Designing a minibinder against a FeoA-like domain

An arginine stands out from a helix of our target, offering both a charged tip and a long, greasy stem. Nearby lie several leucines, an exposed strand edge and a loop carrying a phenylalanine and a proline. The target is a ferrous iron transporter FeoA-like domain-containing protein from Bacillota.

Here is its sequence: MDKISLASLKSNEYGRVKEIFGGCKAKKRLYELGLYKNACVKVEKNDFGPLILNLSGNKLALGRGLASHVIVER

And here is our starting minibinder, 83 residues long: MSVEEQVKKRDKNFDVKKVIGKDKKTGKEYPLFVFDLDDDIEGVVAISENSYIIHIASKDEPYFIIDLDGNPVKREDLDLTEQ

A model of the two together, with the target as the first chain:
């Protein structure tokens, strides 16, 4: 289906997190910030700097390298 | 509630450290909180009087932080001094 890297979503697009690649410690910490399997993510801005995400009303700036390891379904 | 308390409430397990980030190219100083999420992943919080932005990124690659005016600042250009 339409699974893509979070880093590929454009501004104002939404995705549902399907998979996060990485160590368990990093994934736990991202979970605590609202980035977890099946979370709904809105990309507020994706241009030059980090992705600016909206996770249930809270903003998070996520580095593009890390964002590329998050797979979403749109 | 203070900005520090807001950051800790959002992630109560963070061991945040107050620093001043000085941009090597402009000399501009930024009040920041920093913390580690993993050996190779850091958090940087850009703060002002009443707001903040949490940045999460790999230490292994260059990245930008966004100041509260929306301007990108290269993390590699910042010298951090603990408060």
């Amino acid at each position: 289906m339409d699974k893509i890297s979070l880093a590929s979503l454009k501004s104002n697009e939404y995705g549902r997190v399907k998979e996060i690649f990485g160590g368990c410690k990093a994934k736990k910490r991202l979970y605590e910030l609202g980035l977890y399997k099946n979370a709904c993510v809105k990309v507020e801005k994706n241009d030059f700097g980090p992705l600016i995400l909206n996770l249930s009303g809270n903003k998070l700036a996520l580095g593009r390298g890390l964002a590329s390891h998050v797979i979403v379904e749109r | 509630m203070s900005v520090e308390e807001q950051v800790k409430k959002r992630d109560k397990n963070f061991d945040v450290k107050k620093v001043i980030g000085k941009d090597k190219k402009t000399g501009k100083e930024y009040p920041l909180f920093v913390f580690d999420l993993d050996d190779d992943i850091e958090g940087v919080v850009a703060i002002s009087e009443n707001s903040y932005i949490i940045h999460i990124a790999s230490k292994d690659e260059p990245y930008f932080i966004i100041d509260l005016d929306g301007n990108p600042v290269k993390r590699e250009d910042l010298d951090l001094t603990e408060q």

Every structure and outcome we discuss is a prediction, with no experiment behind it.

That arginine is the target's R29, and at the start the binder's F14 and L37 rest against it. The binder's fourth strand pairs with the target's edge, with backbone hydrogen bonds from I54 and I56 to target A61, and from I56 to target G63. All the replacements are made in the binder.

Trial 1. We begin with S58->P, in the fourth strand, and computed binding goes down sharply. The serine only grazes target L66, and the proline variant has no reliable modelled pose. Proline restricts the backbone, which this particular sequence may accommodate poorly, but the contacts do not explain the drop.

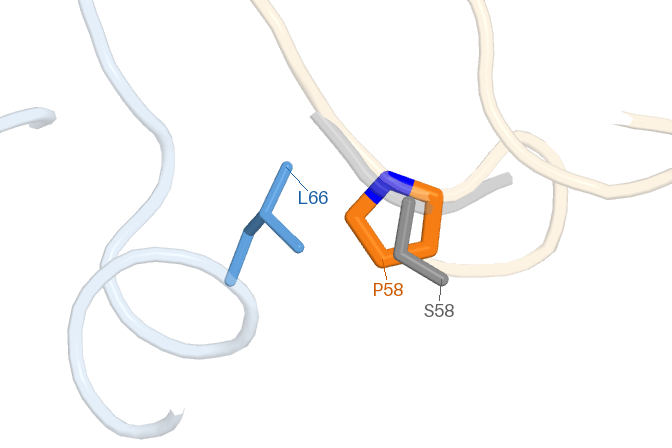
S58->P near target L66, with the old side chain in gray, the new one in orange and the target in blue. These views use one predicted model apiece and draw its polar contacts as dashes; a bond that most other predictions lack is treated as absent in the text.

Trial 2. L37->S, in the second strand, is predicted to be deleterious. The leucine lies against target R29 and hydrogen bonds to it through the backbone; with serine, the binder cannot be placed with confidence. A small polar group is probably a poor partner for the arginine's stem.

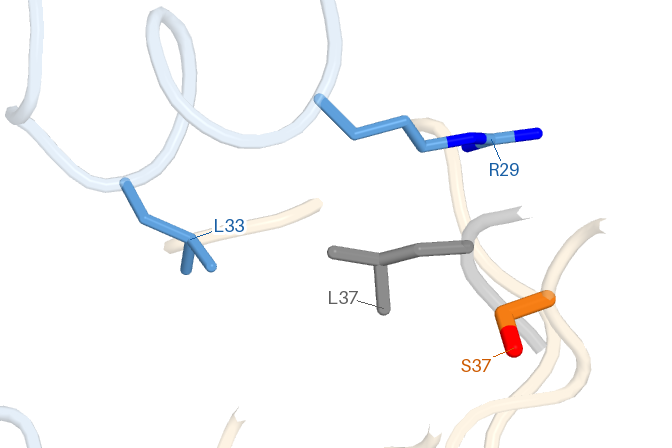
L37->S laid onto the earlier design's pose, beside target R29 and L33.

Trial 3. D11->L/S58->P/I66->V/N71->W ranks far higher and becomes the best design so far. In the sixth strand, W71 reaches target F48, where asparagine had no lasting contact, and P58 settles against target G65 and L66. L11 only brushes target L33, and V66 gives up the isoleucine's contact with target P50. Elsewhere, the backbone of binder N13 bonds to target R29 and L37 reaches target L30, while E61 loses its bond to target G65. Added nonpolar packing may explain the gain, but no single replacement can claim it. Notice that the proline that hurt alone is tolerated in this company.

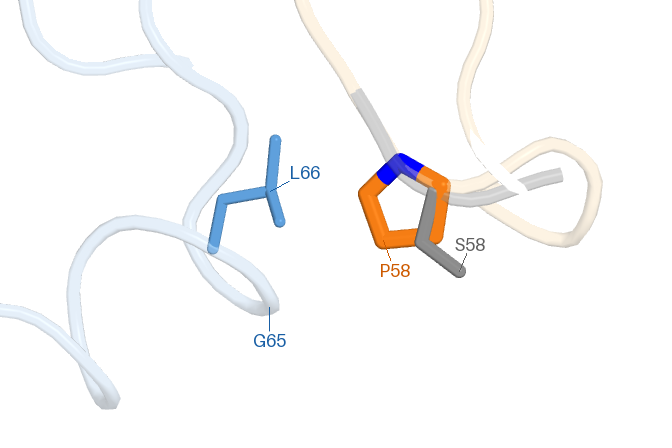
S58->P with target G65 and L66.

Trial 4. Carrying those replacements forward, we try R10->P/F14->H/I41->T/I53->M, and computed binding falls steeply. M53 touches more of the target strand, adding K59 and L60. However, H14 and T41 barely reach target R29 and L66, which their more hydrophobic predecessors covered. P10 trades a hydrogen bond to target L33 for one to R29, and may also strain the binder's first helix.

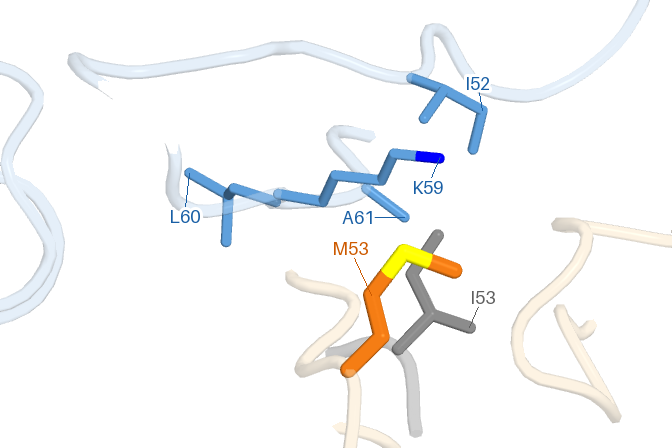
I53->M with target I52, K59, L60 and A61.

Trial 5. H55->W/E61->Y is expected to hurt. Tryptophan covers target P50 and A61 just as histidine did. In the binder's loop, tyrosine gives up the glutamate's contact with target G63 and its hydrogen bond to the backbone of target R64, while binder Y63 leaves target F48. The loosened loop is a plausible cause.

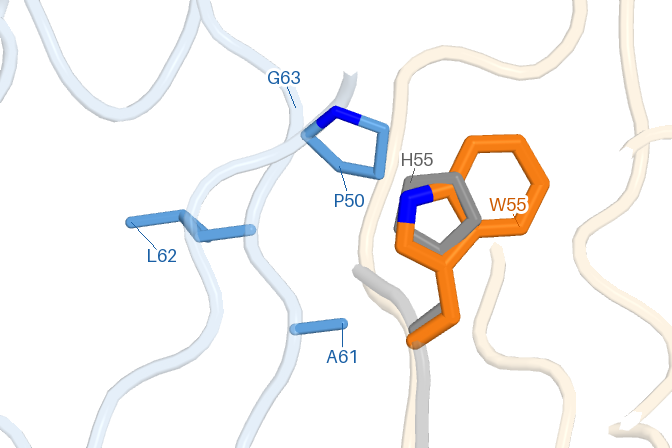
H55->W with target P50, A61, L62 and G63.

Trial 6. D36->V/I53->P/I54->A/H55->R ranks far lower, and no dependable pose emerges. D36 hardly met target R29, but the other three sit in the pairing strand, against target P50, I52, L60 and A61. Proline could distort that strand, alanine removes hydrophobic bulk, and arginine brings charge to a nonpolar patch; we cannot separate these effects.

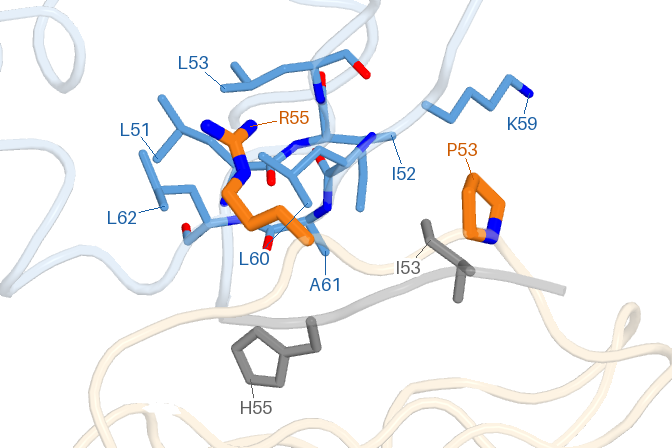
H55->R and I53->P laid onto the earlier design's pose, near target I52, K59, L60 and A61.

Trial 7. F14->W is predicted to be neutral, so we keep phenylalanine. The larger ring still lies on target R29 but no longer on L33. Binder N13 loses its bond to target R29, while E61 regains one to target G65. This loop position seems to accept either large aromatic ring.

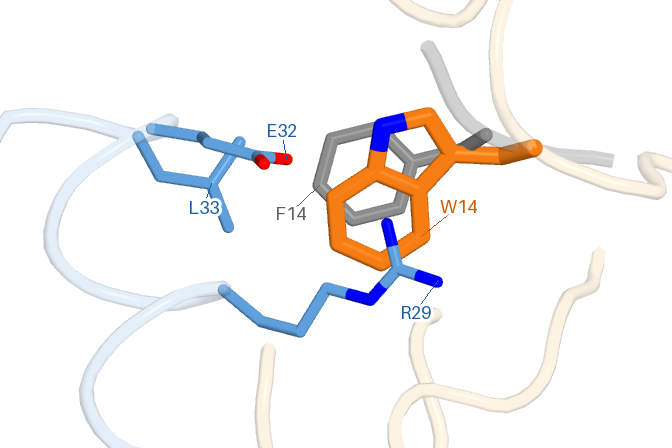
F14->W with target R29, E32 and L33.

Trial 8. With L11->T/N13->Y/L37->K/I54->V, computed binding goes down. Y13 adds contact with target E32, V54 keeps the strand pairing and reaches target L33, and T11 loses only a glancing touch. K37, though, abandons the leucine's hold on target R29 and L30, perhaps repelled by the arginine, and binder I56 comes off target L62. The losses apparently outweigh the gains.

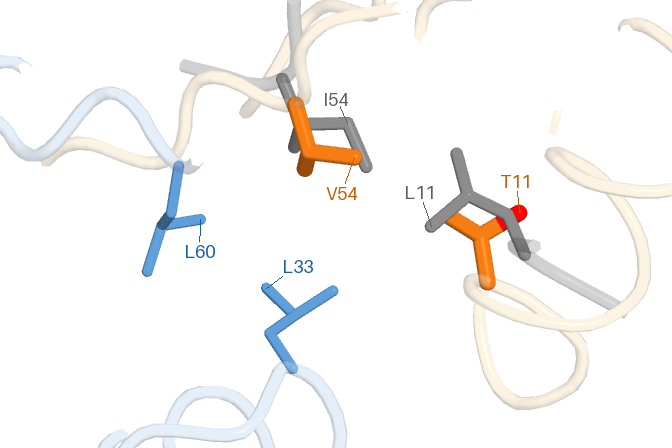
I54->V and L11->T with target L33 and L60.

Trial 9. N13->R/F14->E/I54->A/A57->L is predicted to be strongly deleterious, leaving no trustworthy pose to inspect. Beforehand, N13 and F14 engaged target R29, I54 rested on target L60, and A57 skimmed target G63 and L66. Stripping hydrophobic cover from both the target's helix and its strand may be too costly, even with a glutamate offered to the arginine.

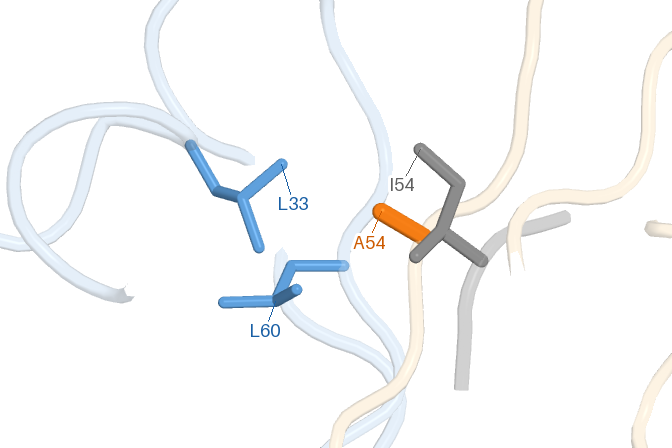
I54->A with target L33 and L60.

Trial 10. R10->I/P58->E ranks about the same and is not carried forward. Isoleucine loses the arginine's hydrogen bond to the backbone of target L33. E58 stays against target L66 but leaves G65, while binder E61 shifts its hydrogen bond from target R64 to G65. The effects may be small, or they may cancel.

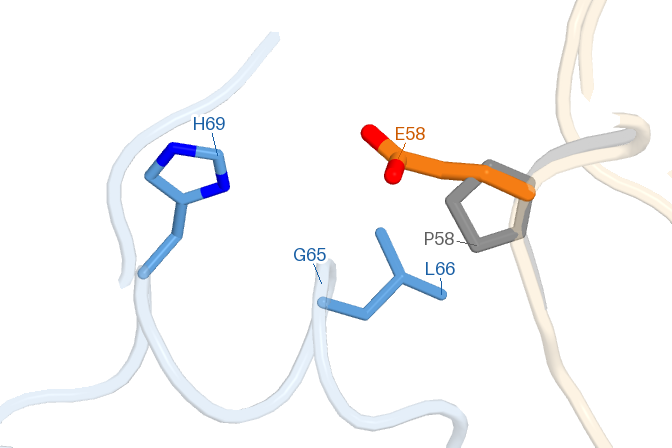
P58->E with target G65, L66 and H69.

Trial 11. D38->N/A57->I/E61->A/I65->L ranks lower. N38 only skims target K25, where aspartate offered an opposite charge, and the extra bulk of I57 finds no new partner. A61 cannot make the glutamate's bond to target R64, and L65 slips off target P50. Binder Y63 and V66 pick up that proline, but Y63 loses target F48, so several losses could contribute.

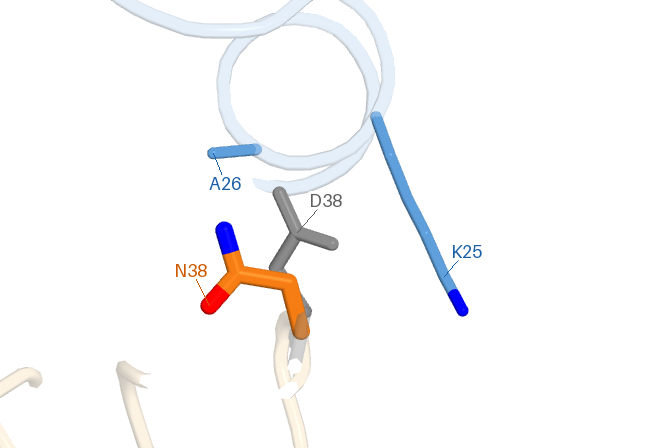
D38->N with target K25 and A26.

Trial 12. With Y63->W/W71->N, computed binding goes up, and this is now the best design so far. Position 71 returns to asparagine and lets go of target F48, while the new tryptophan at 63 meets that ring, as tyrosine did. Binder E61 now bonds to the backbone of target G65 as well as R64. Perhaps F48 is better served by one large ring from the loop, although neither replacement is tested alone.

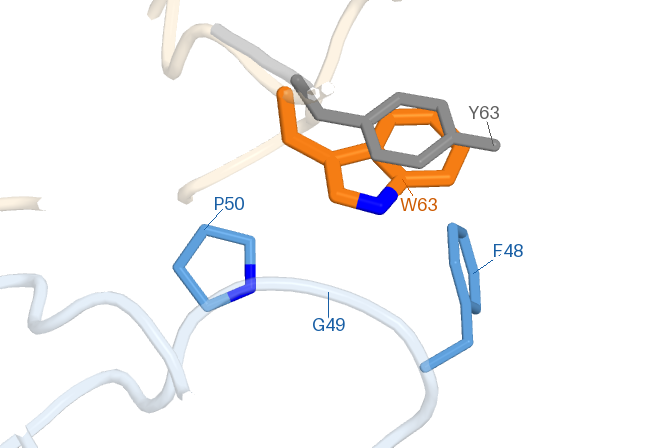
Y63->W with target F48, G49 and P50.

Trial 13. On that background, E61->L is expected to hurt. The glutamate lies against target G63 and bonds to the backbone of R64 and G65, whereas leucine makes no lasting contact. Those target residues sit at the start of a helix, where free backbone NH groups typically welcome a carboxylate. That would also fit the lower ranks of the tyrosine and alanine variants.

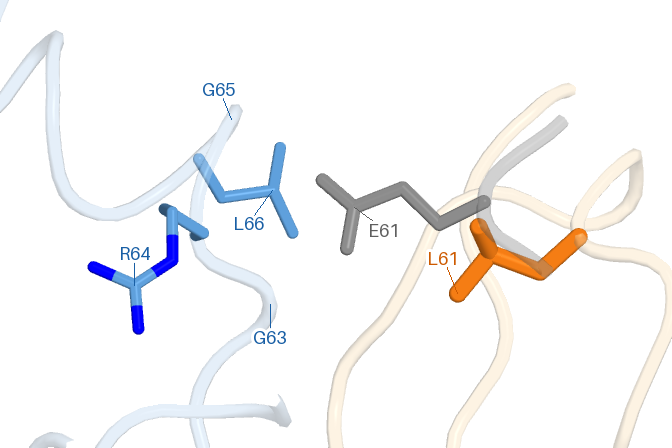
E61->L with target G63, R64, G65 and L66.

Trial 14. I53->V/I56->F sends computed binding far down. F56 preserves the strand's backbone bonds and reaches target L30 and L60, but leaves L66. V53 loses target I52, and binder N13 loses its bond to target R29. The ring may be too bulky for this leucine cluster, though the valine could share the blame. Touching more residues does not guarantee a better fit.

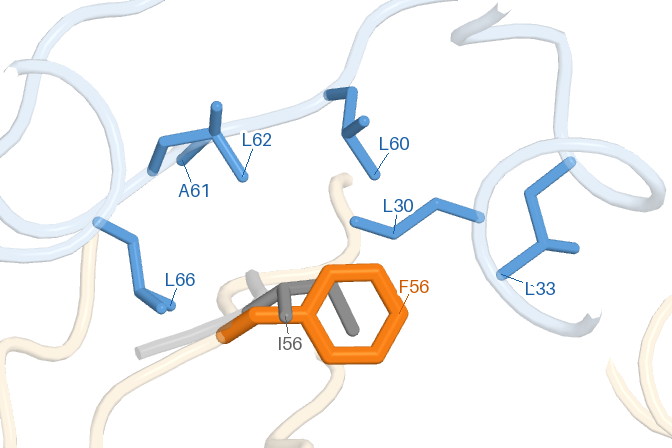
I56->F among target L30, L33, L60, L62 and L66.

Trial 15. D69->E is predicted to be beneficial and joins the best design so far. The aspartate, in a loop, just brushes target K45, and the longer glutamate has no persistent target contact. Elsewhere, binder F14, D38 and W63 gain contacts with target E32, K25 and G49, respectively, while I65 leaves target P50. The effect may be indirect, since the residue's own contacts do not explain it.

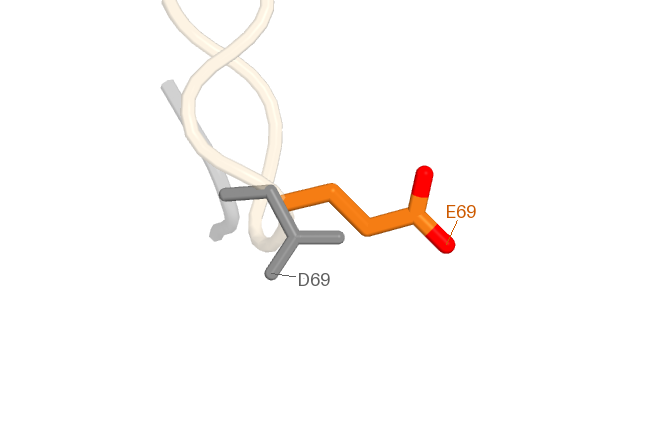
D69->E, with no target residue near enough to draw.

Trial 16. L37->Y ranks far lower. Tyrosine stays against target R29 and hydrogen bonds to the backbone of R29 and L30, but gives up the leucine's packing on L30. Binder R10 and N13 also lose their bonds to that helix. Taken with serine and lysine, this suggests a preference for a medium-sized, nonpolar side chain.

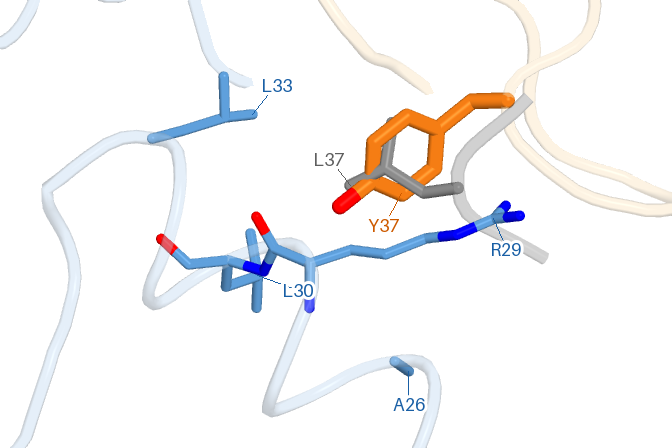
L37->Y with target A26, R29, L30 and L33.

Trial 17. P58->E, this time alone, lowers computed binding. Either residue rests on target L66, so the differences lie farther away: binder V66 leaves target P50 and A61, and G70 loses its backbone bond to target K45. Proline may help position the following segment here, but trials 1 and 10 warn us that its value depends on the surrounding sequence.

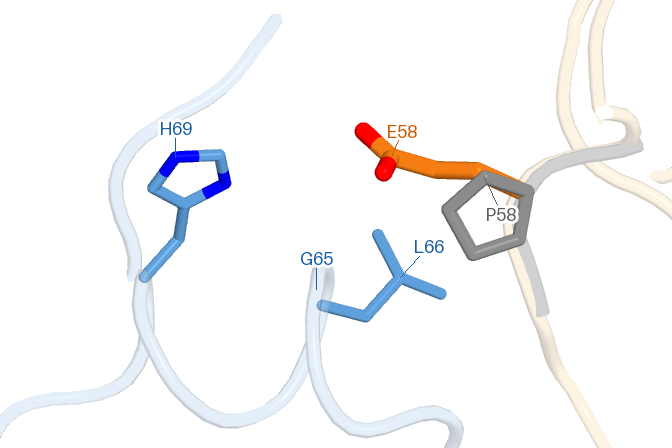
P58->E beside target G65, L66 and H69.

Trial 18. R10->W, in the first helix, is predicted to be deleterious. Tryptophan leans on target L33 in place of the arginine's hydrogen bond to that residue's backbone, and binder D38 leaves target K25. The ring seems a poor exchange, though the isoleucine variant lost the same bond with no net penalty, so the bond alone may not explain it.

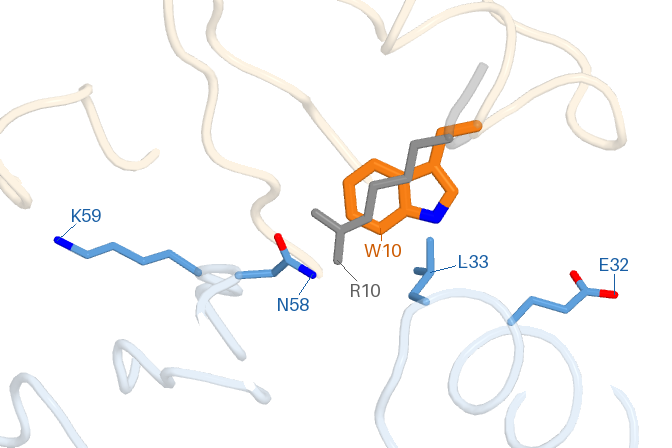
R10->W with target E32, L33, N58 and K59.

Trial 19. F14->K is expected to hurt. Phenylalanine spreads across target R29, E32 and L33, whereas lysine puts a positive charge close to R29. Binder N13 loses its bond to that arginine, and L37 comes away from target L30. Repulsion and lost hydrophobic cover probably both contribute.

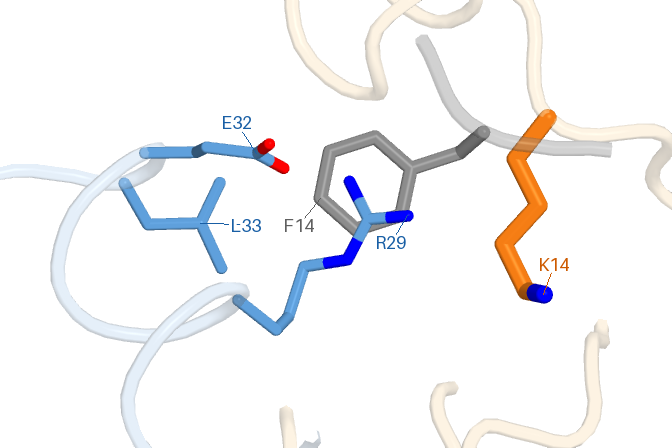
F14->K with target R29, E32 and L33.

The best design overall is therefore the one from trial 15. It carries D11->L/S58->P/Y63->W/I66->V/D69->E, ranks far higher than the start and has a confidently predicted interface.

Here is its sequence: MSVEEQVKKRLKNFDVKKVIGKDKKTGKEYPLFVFDLDDDIEGVVAISENSYIIHIAPKDEPWFIVDLEGNPVKREDLDLTEQ

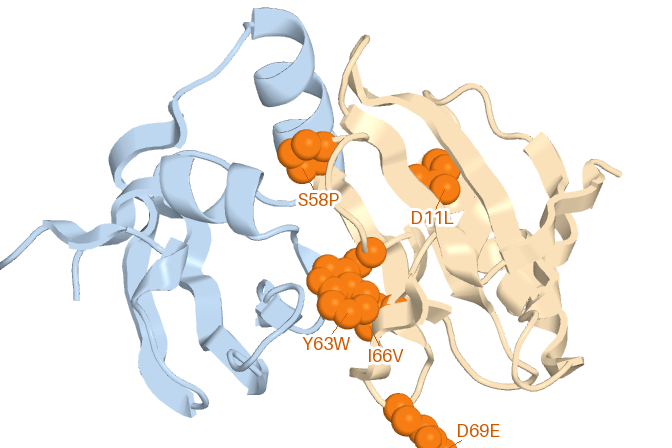
The whole final complex, with the target in pale blue, the binder in pale orange and side chains that differ from the start as orange spheres.

So what does this target want? The predictions favor a binder strand whose backbone pairs with target A61 and G63, with isoleucines at binder positions 53, 54 and 56 meeting target I52 and the leucine cluster, and H55 over target P50. Around target R29, they favor a large aromatic ring at binder position 14 and leucine at 37. Beyond the strand, they favor glutamate at 61 for the backbone of target R64 and G65, and tryptophan at 63, tested together with asparagine at 71, for the target's F48 loop. Proline at 58 and glutamate at 69 suit the final sequence, possibly indirectly.

The predictions argue against positive charge beside target R29, serine or tyrosine at binder position 37, and losing the carboxylate at 61. With less certainty, because these replacements came in groups, they also argue against proline at 53, alanine at 54 and a bulky ring at 56.